# A nanobody against a STAS domain protein, swap by swap

The surface this nanobody covers is made of helices and their adjoining loops, with a mix of greasy and charged side chains. It belongs to a STAS domain-containing protein from Rhodobacterales.

Target sequence: MTRHVPLHDRLDHRSAPALLEALRAGAGDDLVLDAADVRHLGALPLQILLSAAKTRAASGRSTRLVNASDACLEMLDLFGFTPDTLTRPETWT

Starting nanobody: QVQLVESGGGLVQPGGSLRLSCAASGRTSSIGAVNWVRQPPGKGLEWVSGISSNEGYTTYADSVEGRFTIIRDNDKKMVYLQMTSLKTEDTAVYYCAKGFPLLSLGPDHYEGQGTQVTVSS

Predicted starting complex, target first:
Amino acid sequence: MTRHVPLHDRLDHRSAPALLEALRAGAGDDLVLDAADVRHLGALPLQILLSAAKTRAASGRSTRLVNASDACLEMLDLFGFTPDTLTRPETWT
Amino acid sequence: QVQLVESGGGLVQPGGSLRLSCAASGRTSSIGAVNWVRQPPGKGLEWVSGISSNEGYTTYADSVEGRFTIIRDNDKKMVYLQMTSLKTEDTAVYYCAKGFPLLSLGPDHYEGQGTQVTVSS
């Protein structure tokens, strides 16, 4: 089963608990992160997304990031990621 | 490849200002995206701020937003962290780095030499 999680427009310290709860709710499922609304990305929410992708990969499940705007791609690049590498823990060094 | 060297730390009073520098050296033509992280005494690494390679995006931890400004000068291959309204809680060793902010990695992964900032009366 695939769980679709729409990401908040501002992913920061204040939104991190809600993000974590949303990702834990479907922990047994494949994950699609919908970045259409994302306008801000801080390090803590990024760490939560990485952790969610790692957990899924460990149990043979997939994670994808979809609908990232050019601005969102730039935010990921700031941390050294693309949508593909963010969600594929085997590519992390 | 890219070697980043931090400088500009020192002792300042609360409310004071300080500018940290992150210099790229070696044979690179650009420094790309840069992040500042810090390690307060006895604590783990904390992400502070980042700036994208094309200058289109800057981002800040909530604890420093409005007080710190990250700036890049691509001609000089420099990134700066302008700190104002400093608090004792900002006391830490500050590092600049490329790539992923710390999750499960220890300070040794992101640890260059760092530059010490001490905010004390």
């Amino acid at each position: 089963m695939t769980r679709h999680v729409p990401l908040h427009d501002r992913l920061d310290h204040r939104s991190a608990p809600a993000l974590l709860e949303a990702l834990r709710a479907g922990a047994g499922d494949d994950l699609v992160l919908d970045a259409a609304d994302v306008r801000h990305l801080g390090a803590l929410p990024l760490q939560i997304l990485l952790s969610a992708a790692k957990t899924r990969a460990a149990s043979g499940r997939s994670t994808r990031l979809v609908n990232a705007s050019d601005a969102c791609l730039e935010m990921l690049d700031l941390f050294g990621f693309t949508p593909d590498t963010l969600t594929r823990p085997e590519t992390w060094t | 490849q890219v070697q980043l060297v931090e400088s500009g730390g020192g002792l300042v009073q609360p409310g004071g200002s300080l500018r940290l520098s992150c210099a790229a050296s070696g044979r690179t033509s650009s420094i790309g995206a840069v992040n500042w992280v810090r390690q307060p005494p006895g604590k783990g690494l904390e992400w502070v701020s980042g700036i994208s390679s094309n200058e289109g995006y800057t981002t800040y931890a909530d604890s420093v937003e409005g007080r710190f400004t990250i700036i890049r000068d691509n001609d000089k291959k420099m990134v700066y962290l302008q700190m104002t309204s400093l608090k004792t809680e900002d006391t830490a060793v500050y590092y600049c780095a490329k790539g992923f902010p710390l999750l499960s990695l220890g300070p040794d992964h992101y640890e260059g030499q760092g530059t010490q900032v001490t905010v004390s009366s």

Every structure and every effect on binding described here comes from computation rather than experiment. Each trial makes one or two swaps in the parent, the best design up to that point. Swaps are always in the binder, and numbering runs sequentially along each chain instead of following an antibody scheme.

## The CDR3 and CDR2 loops

Problem: What do G99I and F100V do together?

Solution: The pair is predicted to be damaging. In the parent's CDR3, Gly99 grazes target Phe79 and Gly80, while Phe100 rests on target Leu46, Gln47 and Leu50 and shares a backbone hydrogen bond with Phe79. The variant has no reliable pose. Crowding at 99 or loss of the ring at 100 could be responsible.

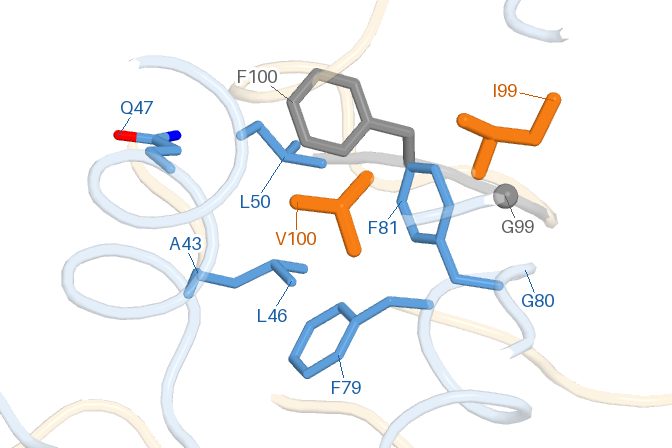
G99I and F100V, overlaid on the parent's pose near target Leu46, Gln47 and Phe79, with old side chains gray, new ones orange and target residues blue. Only one of the repeated predictions is pictured each time, with dashes for its possible hydrogen bonds; the text follows the consensus of the predictions, so the two can differ.

Problem: How does CDR2 respond to G50Y with S53H?

Solution: The variant ranks lower. Binder Gly50 lightly touches target Leu78, and binder Ser53 hydrogen-bonds to target Asp77. With rings at both positions, the nanobody cannot be placed confidently, perhaps for lack of room.

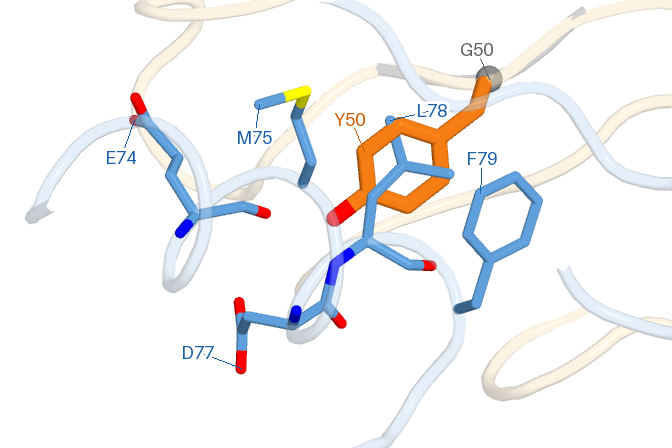
G50Y, overlaid on the parent's pose near target Asp77, Leu78 and Phe79.

Problem: What follows from S53I and G56L?

Solution: These swaps are expected to reduce affinity. Isoleucine cannot make serine's hydrogen bond to target Asp77, and leucine adds bulk where binder Gly56 skims target Glu74. No dependable pose emerges. Greasy groups probably suit these acids poorly, though neither swap is tested alone.

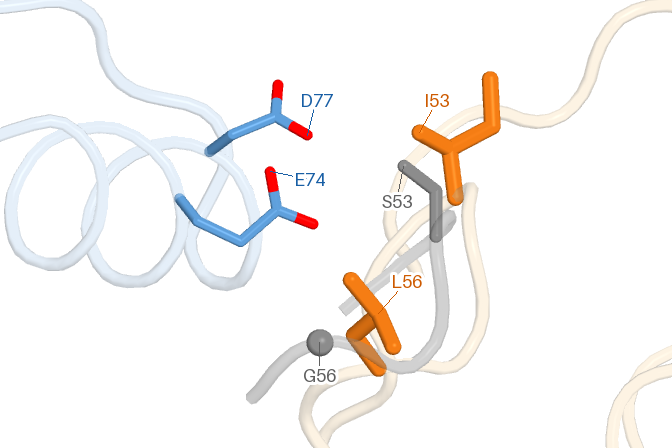
S53I and G56L beside target Glu74 and Asp77.

Problem: Where does N54T rank?

Solution: It ranks higher and becomes the parent. Asparagine and threonine both hydrogen-bond to target Glu74, and elsewhere binder Asp62 gains contact with target His13. The shorter, branched threonine may hold its donor more steadily against the acid.

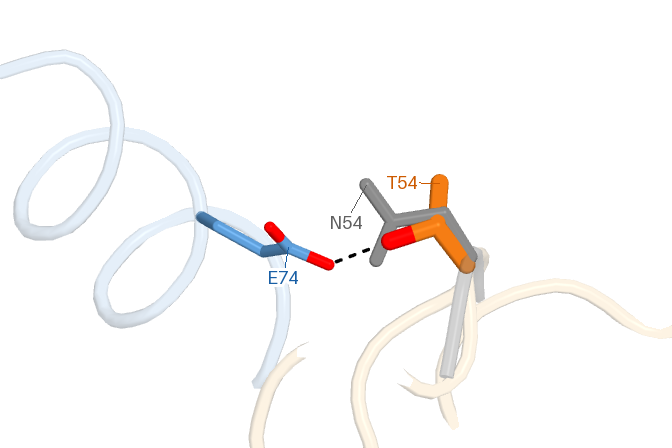
N54T next to target Glu74.

Problem: What is the effect of S52K with L105I?

Solution: The pair scores far below the parent. Binder Ser52 nestles against target Glu74 and hydrogen-bonds to it, whereas binder Leu105 has no lasting contact. The variant lacks a credible pose. Lysine is the likelier cause: its charge complements the glutamate, but its length may not fit.

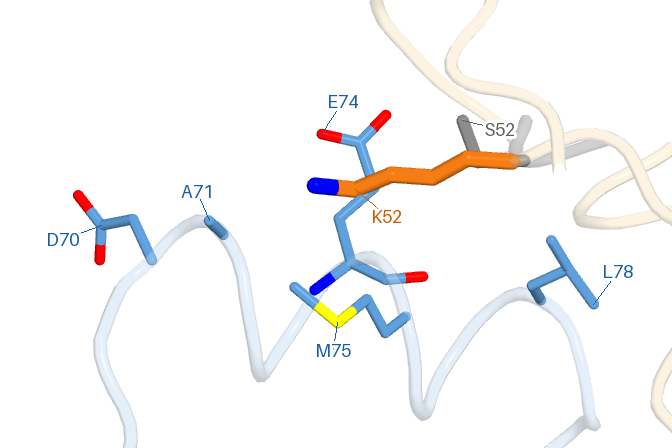
S52K, overlaid on the parent's pose near target Glu74, Met75 and Leu78.

Problem: How does S52N fare on its own?

Solution: It is predicted to be damaging, and the binding pose becomes uncertain. Asparagine can donate hydrogen bonds, but its amide is bigger and reaches farther than serine's hydroxyl. The link to target Glu74 seems to depend on geometry as well as polarity.

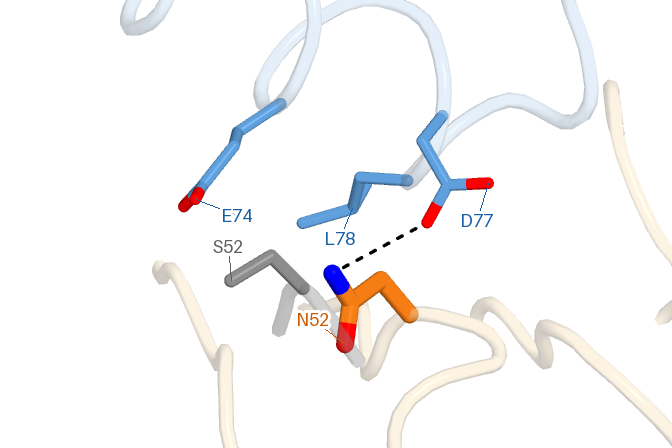
S52N with target Glu74, Asp77 and Leu78.

## Around target Leu78 and Leu41

Problem: What does Y57V do?

Solution: It ranks far lower. Binder Tyr57 lies against target Met75 and Leu78 and hydrogen-bonds to the backbone of target Leu41. Valine offers neither that reach nor a polar tip, which may be why no convincing pose appears.

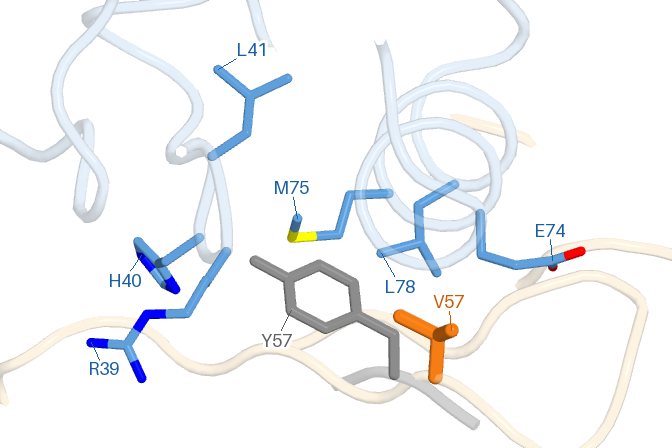
Y57V near target Leu41, Met75 and Leu78.

Problem: How does G50A compare with the parent?

Solution: It is expected to reduce affinity sharply. Binder Gly50 only brushes target Leu78, yet an added methyl group leaves the complex without a trustworthy pose. Together with the earlier tyrosine variant, this suggests that glycine supplies needed space or backbone freedom.

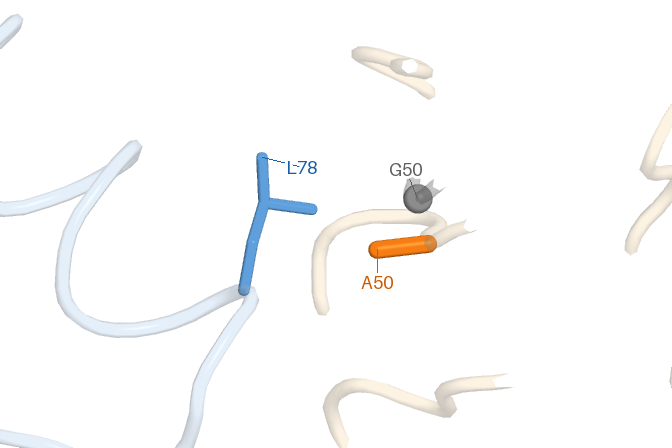
G50A beside target Leu78.

Problem: What happens with G99L alone?

Solution: The variant scores below the parent. Binder Gly99 sits at the edge of contact with target Leu78, Phe79 and Gly80, and the leucine version has no clear placement. As may be true of isoleucine here, a large side chain could crowd the interface or reshape CDR3.

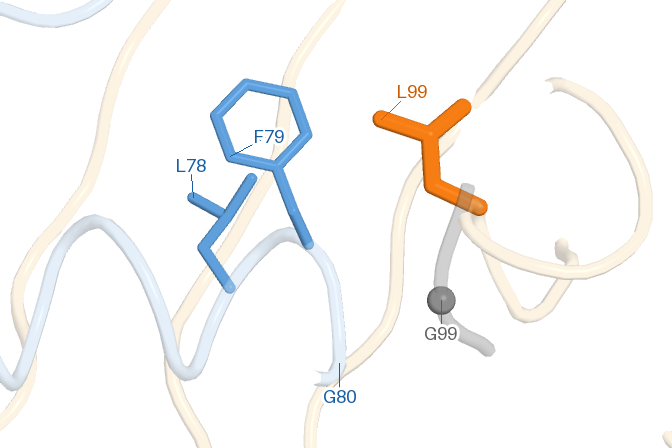
G99L with target Leu78, Phe79 and Gly80.

Problem: Where does Y57L land?

Solution: It lands far below the parent, with no reliable pose. Leucine could in principle replace some of tyrosine's greasy contact with target Met75 and Leu78, but its side chain cannot hydrogen-bond to target Leu41. Hydrophobicity alone appears insufficient.

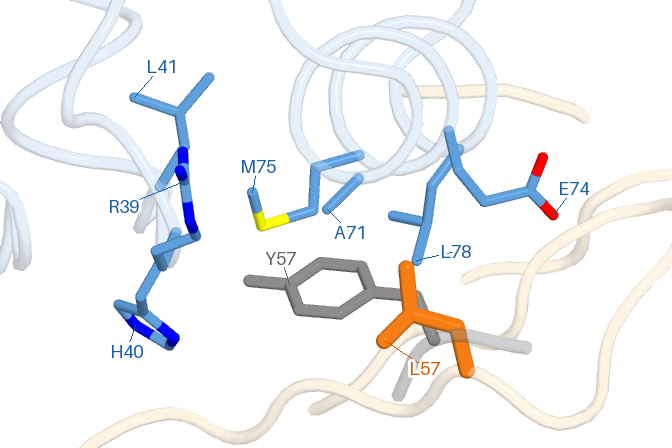
Y57L among target Leu41, Ala71, Met75 and Leu78.

Problem: What comes of pairing A33Q with L105Q?

Solution: The pair is predicted to be tolerated, ranking about level, so the parent stays. Binder residue 33 touches target Leu78 as either alanine or glutamine, and 105 still has no steady partner. Elsewhere, binder Ser53 gains a backbone hydrogen bond to target Asp77 and binder Phe100 meets target Leu50, while binder Asp62 loses its packing against target His13. These shifts may cancel out.

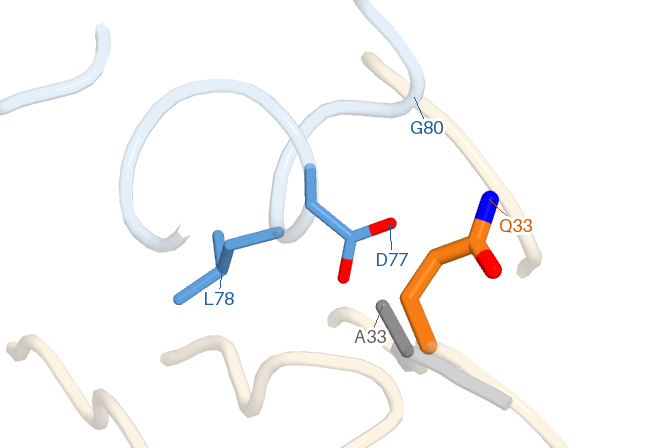
A33Q near target Asp77, Leu78 and Gly80.

Problem: What is the outcome of T59S?

Solution: It is expected to enhance affinity and is carried forward. Threonine leans on target Leu78, whereas serine hydrogen-bonds to the backbone of target Leu41. The backbone of binder Ser53 also gains a bond to target Asp77. Dropping the methyl group may free the hydroxyl at 59 to turn toward its new partner.

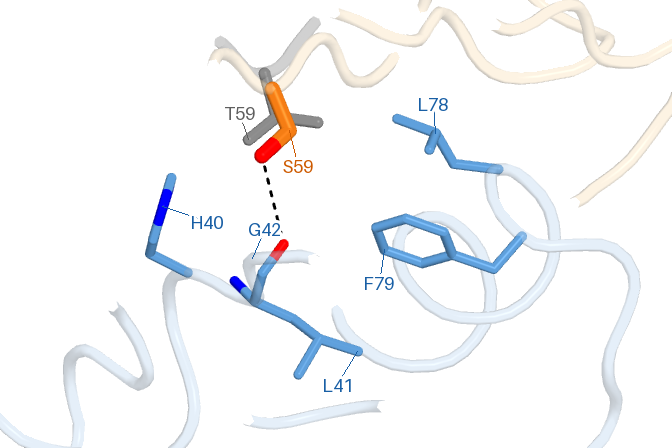
T59S with target Leu41, Leu78 and Phe79.

Problem: How does the design respond to Y57F?

Solution: The swap is predicted to be severely damaging. In this parent, Tyr57 hydrogen-bonds to target His40 and the Leu41 backbone while covering target Glu74, Met75 and Leu78. Phenylalanine lacks only the hydroxyl, yet gives no dependable pose. That points to the polar tip as an anchor, in keeping with the valine and leucine results.

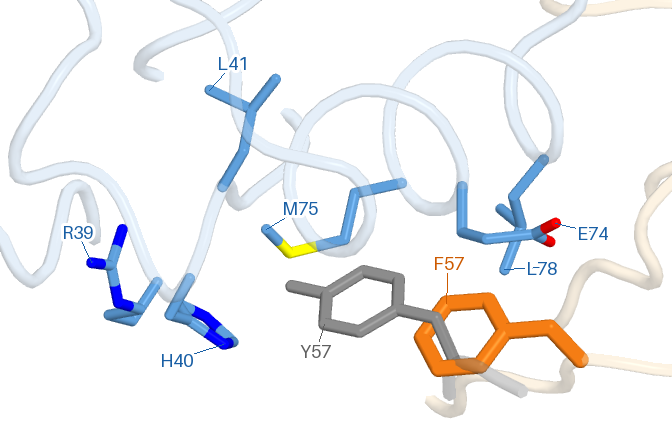
Y57F near target His40, Leu41, Met75 and Leu78.

## Target Phe79, Gly80 and their surroundings

Problem: What does F100R change?

Solution: It is predicted to be advantageous and joins the parent. Phenylalanine contacts target Ala43, Leu46, Gln47 and Phe79, with a backbone hydrogen bond to the last. Arginine instead lies along target Gly80 and Phe81 and hydrogen-bonds to the backbones of target Gly80 and Thr91, a natural role for its donor-rich tip. Meanwhile, binder Pro101 settles on target Phe79, and binder Leu102 on target Ala43 and Leu46. CDR3 seems to gain polar anchors while neighbouring residues take over the greasy patch.

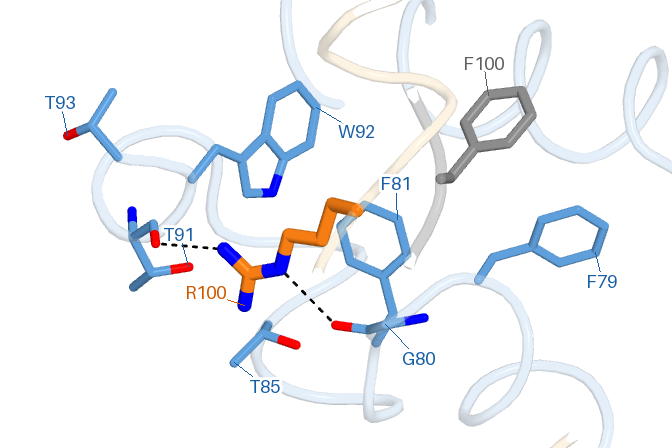
F100R with target Phe79, Gly80, Phe81 and Thr91.

Problem: What does the reverse swap S59T do in this parent?

Solution: It scores about the same, and serine stays. Binder Ser59 now only grazes target Leu41 and Leu78. Threonine sits against target Leu78 and Phe79, but binder Pro101 loses its hold on that phenylalanine. Serine's earlier advantage apparently depends on context, since its hydrogen bond is absent from this parent.

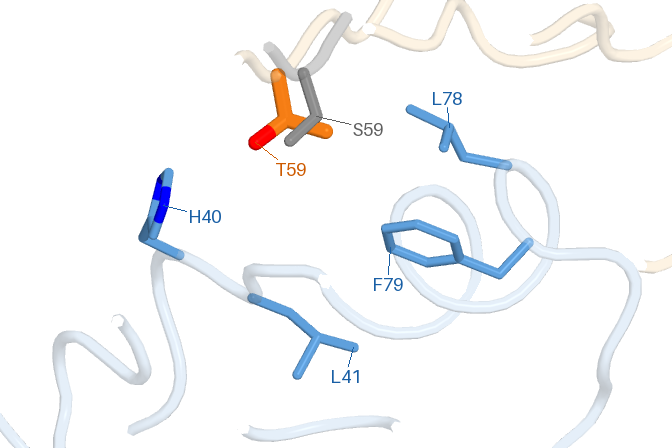
S59T near target Leu41, Leu78 and Phe79.

Problem: How does P101G fare?

Solution: It ranks far lower. Proline's contact with target Phe79 vanishes, and glycine finds no stable substitute. Binder Leu102 leaves target Ala43 and binder Asp62 leaves target His13, although binder Arg100 gains a backbone bond to target Phe79. Proline's rigid ring probably braces CDR3 as well as touching the target.

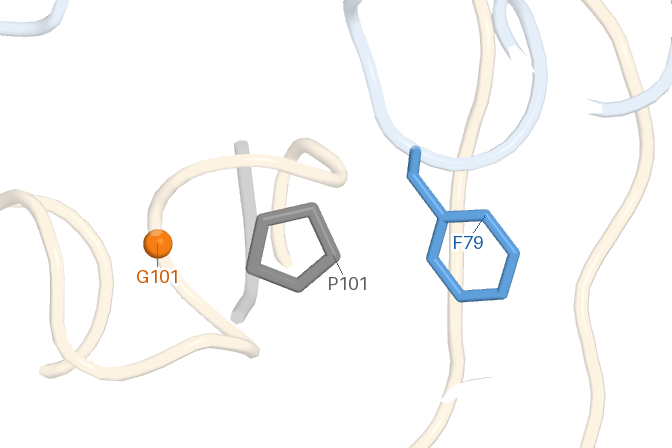
P101G beside target Phe79.

## From target Glu74 to Trp92

Problem: What results from E55G with Y57K?

Solution: The pair scores above the parent and replaces it. Tyrosine's bonds to target His40 and Leu41 give way to a bond from lysine to the backbone of target Arg39. The lysine stretches along target Ala71, Glu74 and Met75, giving up Leu78. Binder Glu55 has no steady contact, and its glycine replacement just reaches target Glu74.

Like tyrosine, and unlike valine, leucine or phenylalanine, lysine has a long nonpolar body ending in a hydrogen-bond donor. Both swaps also make CDR2 more positive near an acidic helix. Either could help, and this trial cannot divide the credit.

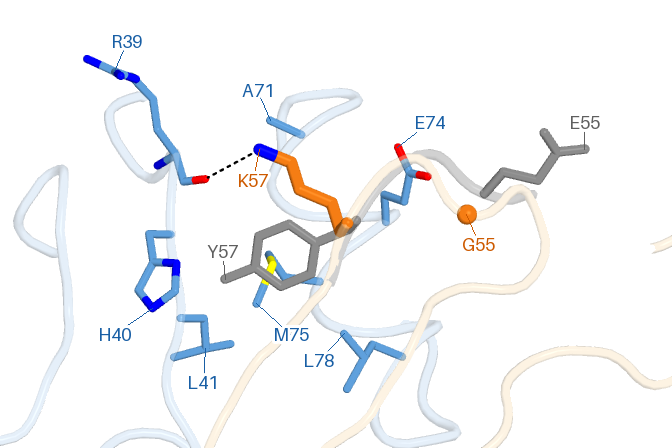
Y57K and E55G with target Arg39, Ala71, Glu74 and Met75.

Problem: What is the effect of S52T?

Solution: It is expected to reduce affinity greatly. Threonine keeps serine's packing against target Glu74 and Leu78 but loses the hydrogen bond to Glu74. Binder Ser53 also loses its bonds to target Asp77, and binder Thr54 its bond to target Glu74. The extra methyl group appears to push this whole stretch out of alignment.

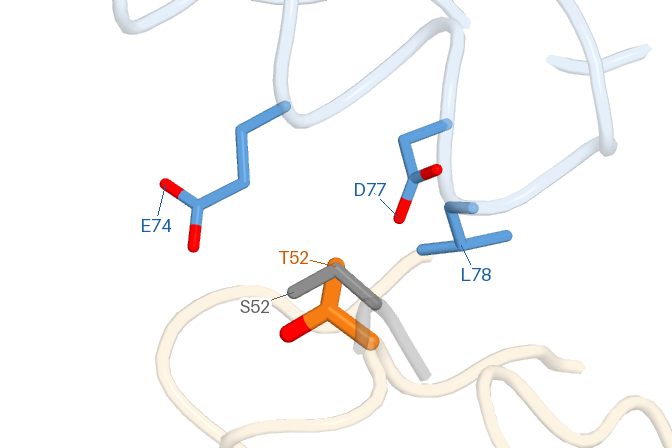
S52T near target Glu74, Asp77 and Leu78.

Problem: How do L102H and L105N perform together?

Solution: They rank lower, leaving the parent unchanged. Binder Leu102 fits against target Ala43, Leu46, Gln47 and Phe79, while histidine makes no lasting contact. At 105, asparagine reaches target Trp92, where leucine has no steady partner. Binder Arg100 shifts from target Thr91 to Trp92, binder Leu103 moves from target Phe81 to Gln47, and binder Asp62 loses its hydrogen bond to target His13. Uncovering the greasy patch is a plausible cause, though the swaps are not separated.

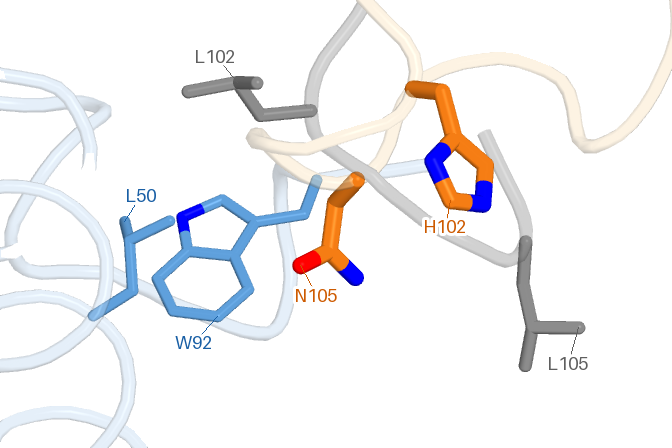
L102H and L105N near target Leu50 and Trp92, with the parent overlaid on the variant's pose.

## The whole interface

The best design carries N54T, E55G, Y57K, T59S and F100R. It ranks far higher than the start, and its interface is predicted with moderate confidence.

Final nanobody: QVQLVESGGGLVQPGGSLRLSCAASGRTSSIGAVNWVRQPPGKGLEWVSGISSTGGKTSYADSVEGRFTIIRDNDKKMVYLQMTSLKTEDTAVYYCAKGRPLLSLGPDHYEGQGTQVTVSS

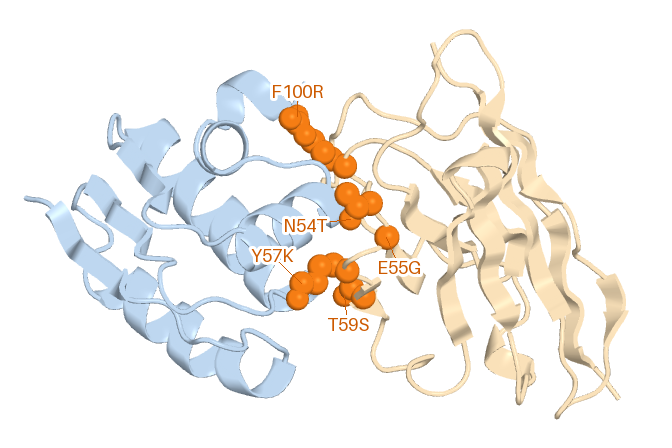
The final complex, with the target pale blue, the binder pale orange and side chains that differ from the start as orange spheres.

Against target Glu74 and Asp77, the predictions favor small hydroxyl residues in the binder: Ser52, Ser53 and Thr54. At binder position 57 they favor a long side chain whose polar tip reaches the target backbone, either tyrosine or, alongside Gly55, lysine. Near target Leu78 they prefer glycine at binder positions 50 and 99, while 59 accepts serine or threonine. Binder Asn35 bonds to the backbone of target Leu78 and binder Trp47 covers target Ala43 and Phe79, but neither is varied.

In CDR3, the favored arrangement has Arg100 bonding to the target backbone, Pro101 resting on target Phe79, and Leu102 covering the patch around target Ala43 and Leu46. The predictions argue against extra bulk at binder positions 50, 52 and 99, a purely hydrophobic side chain at 57, glycine at 101 and, less certainly, a polar residue at 102.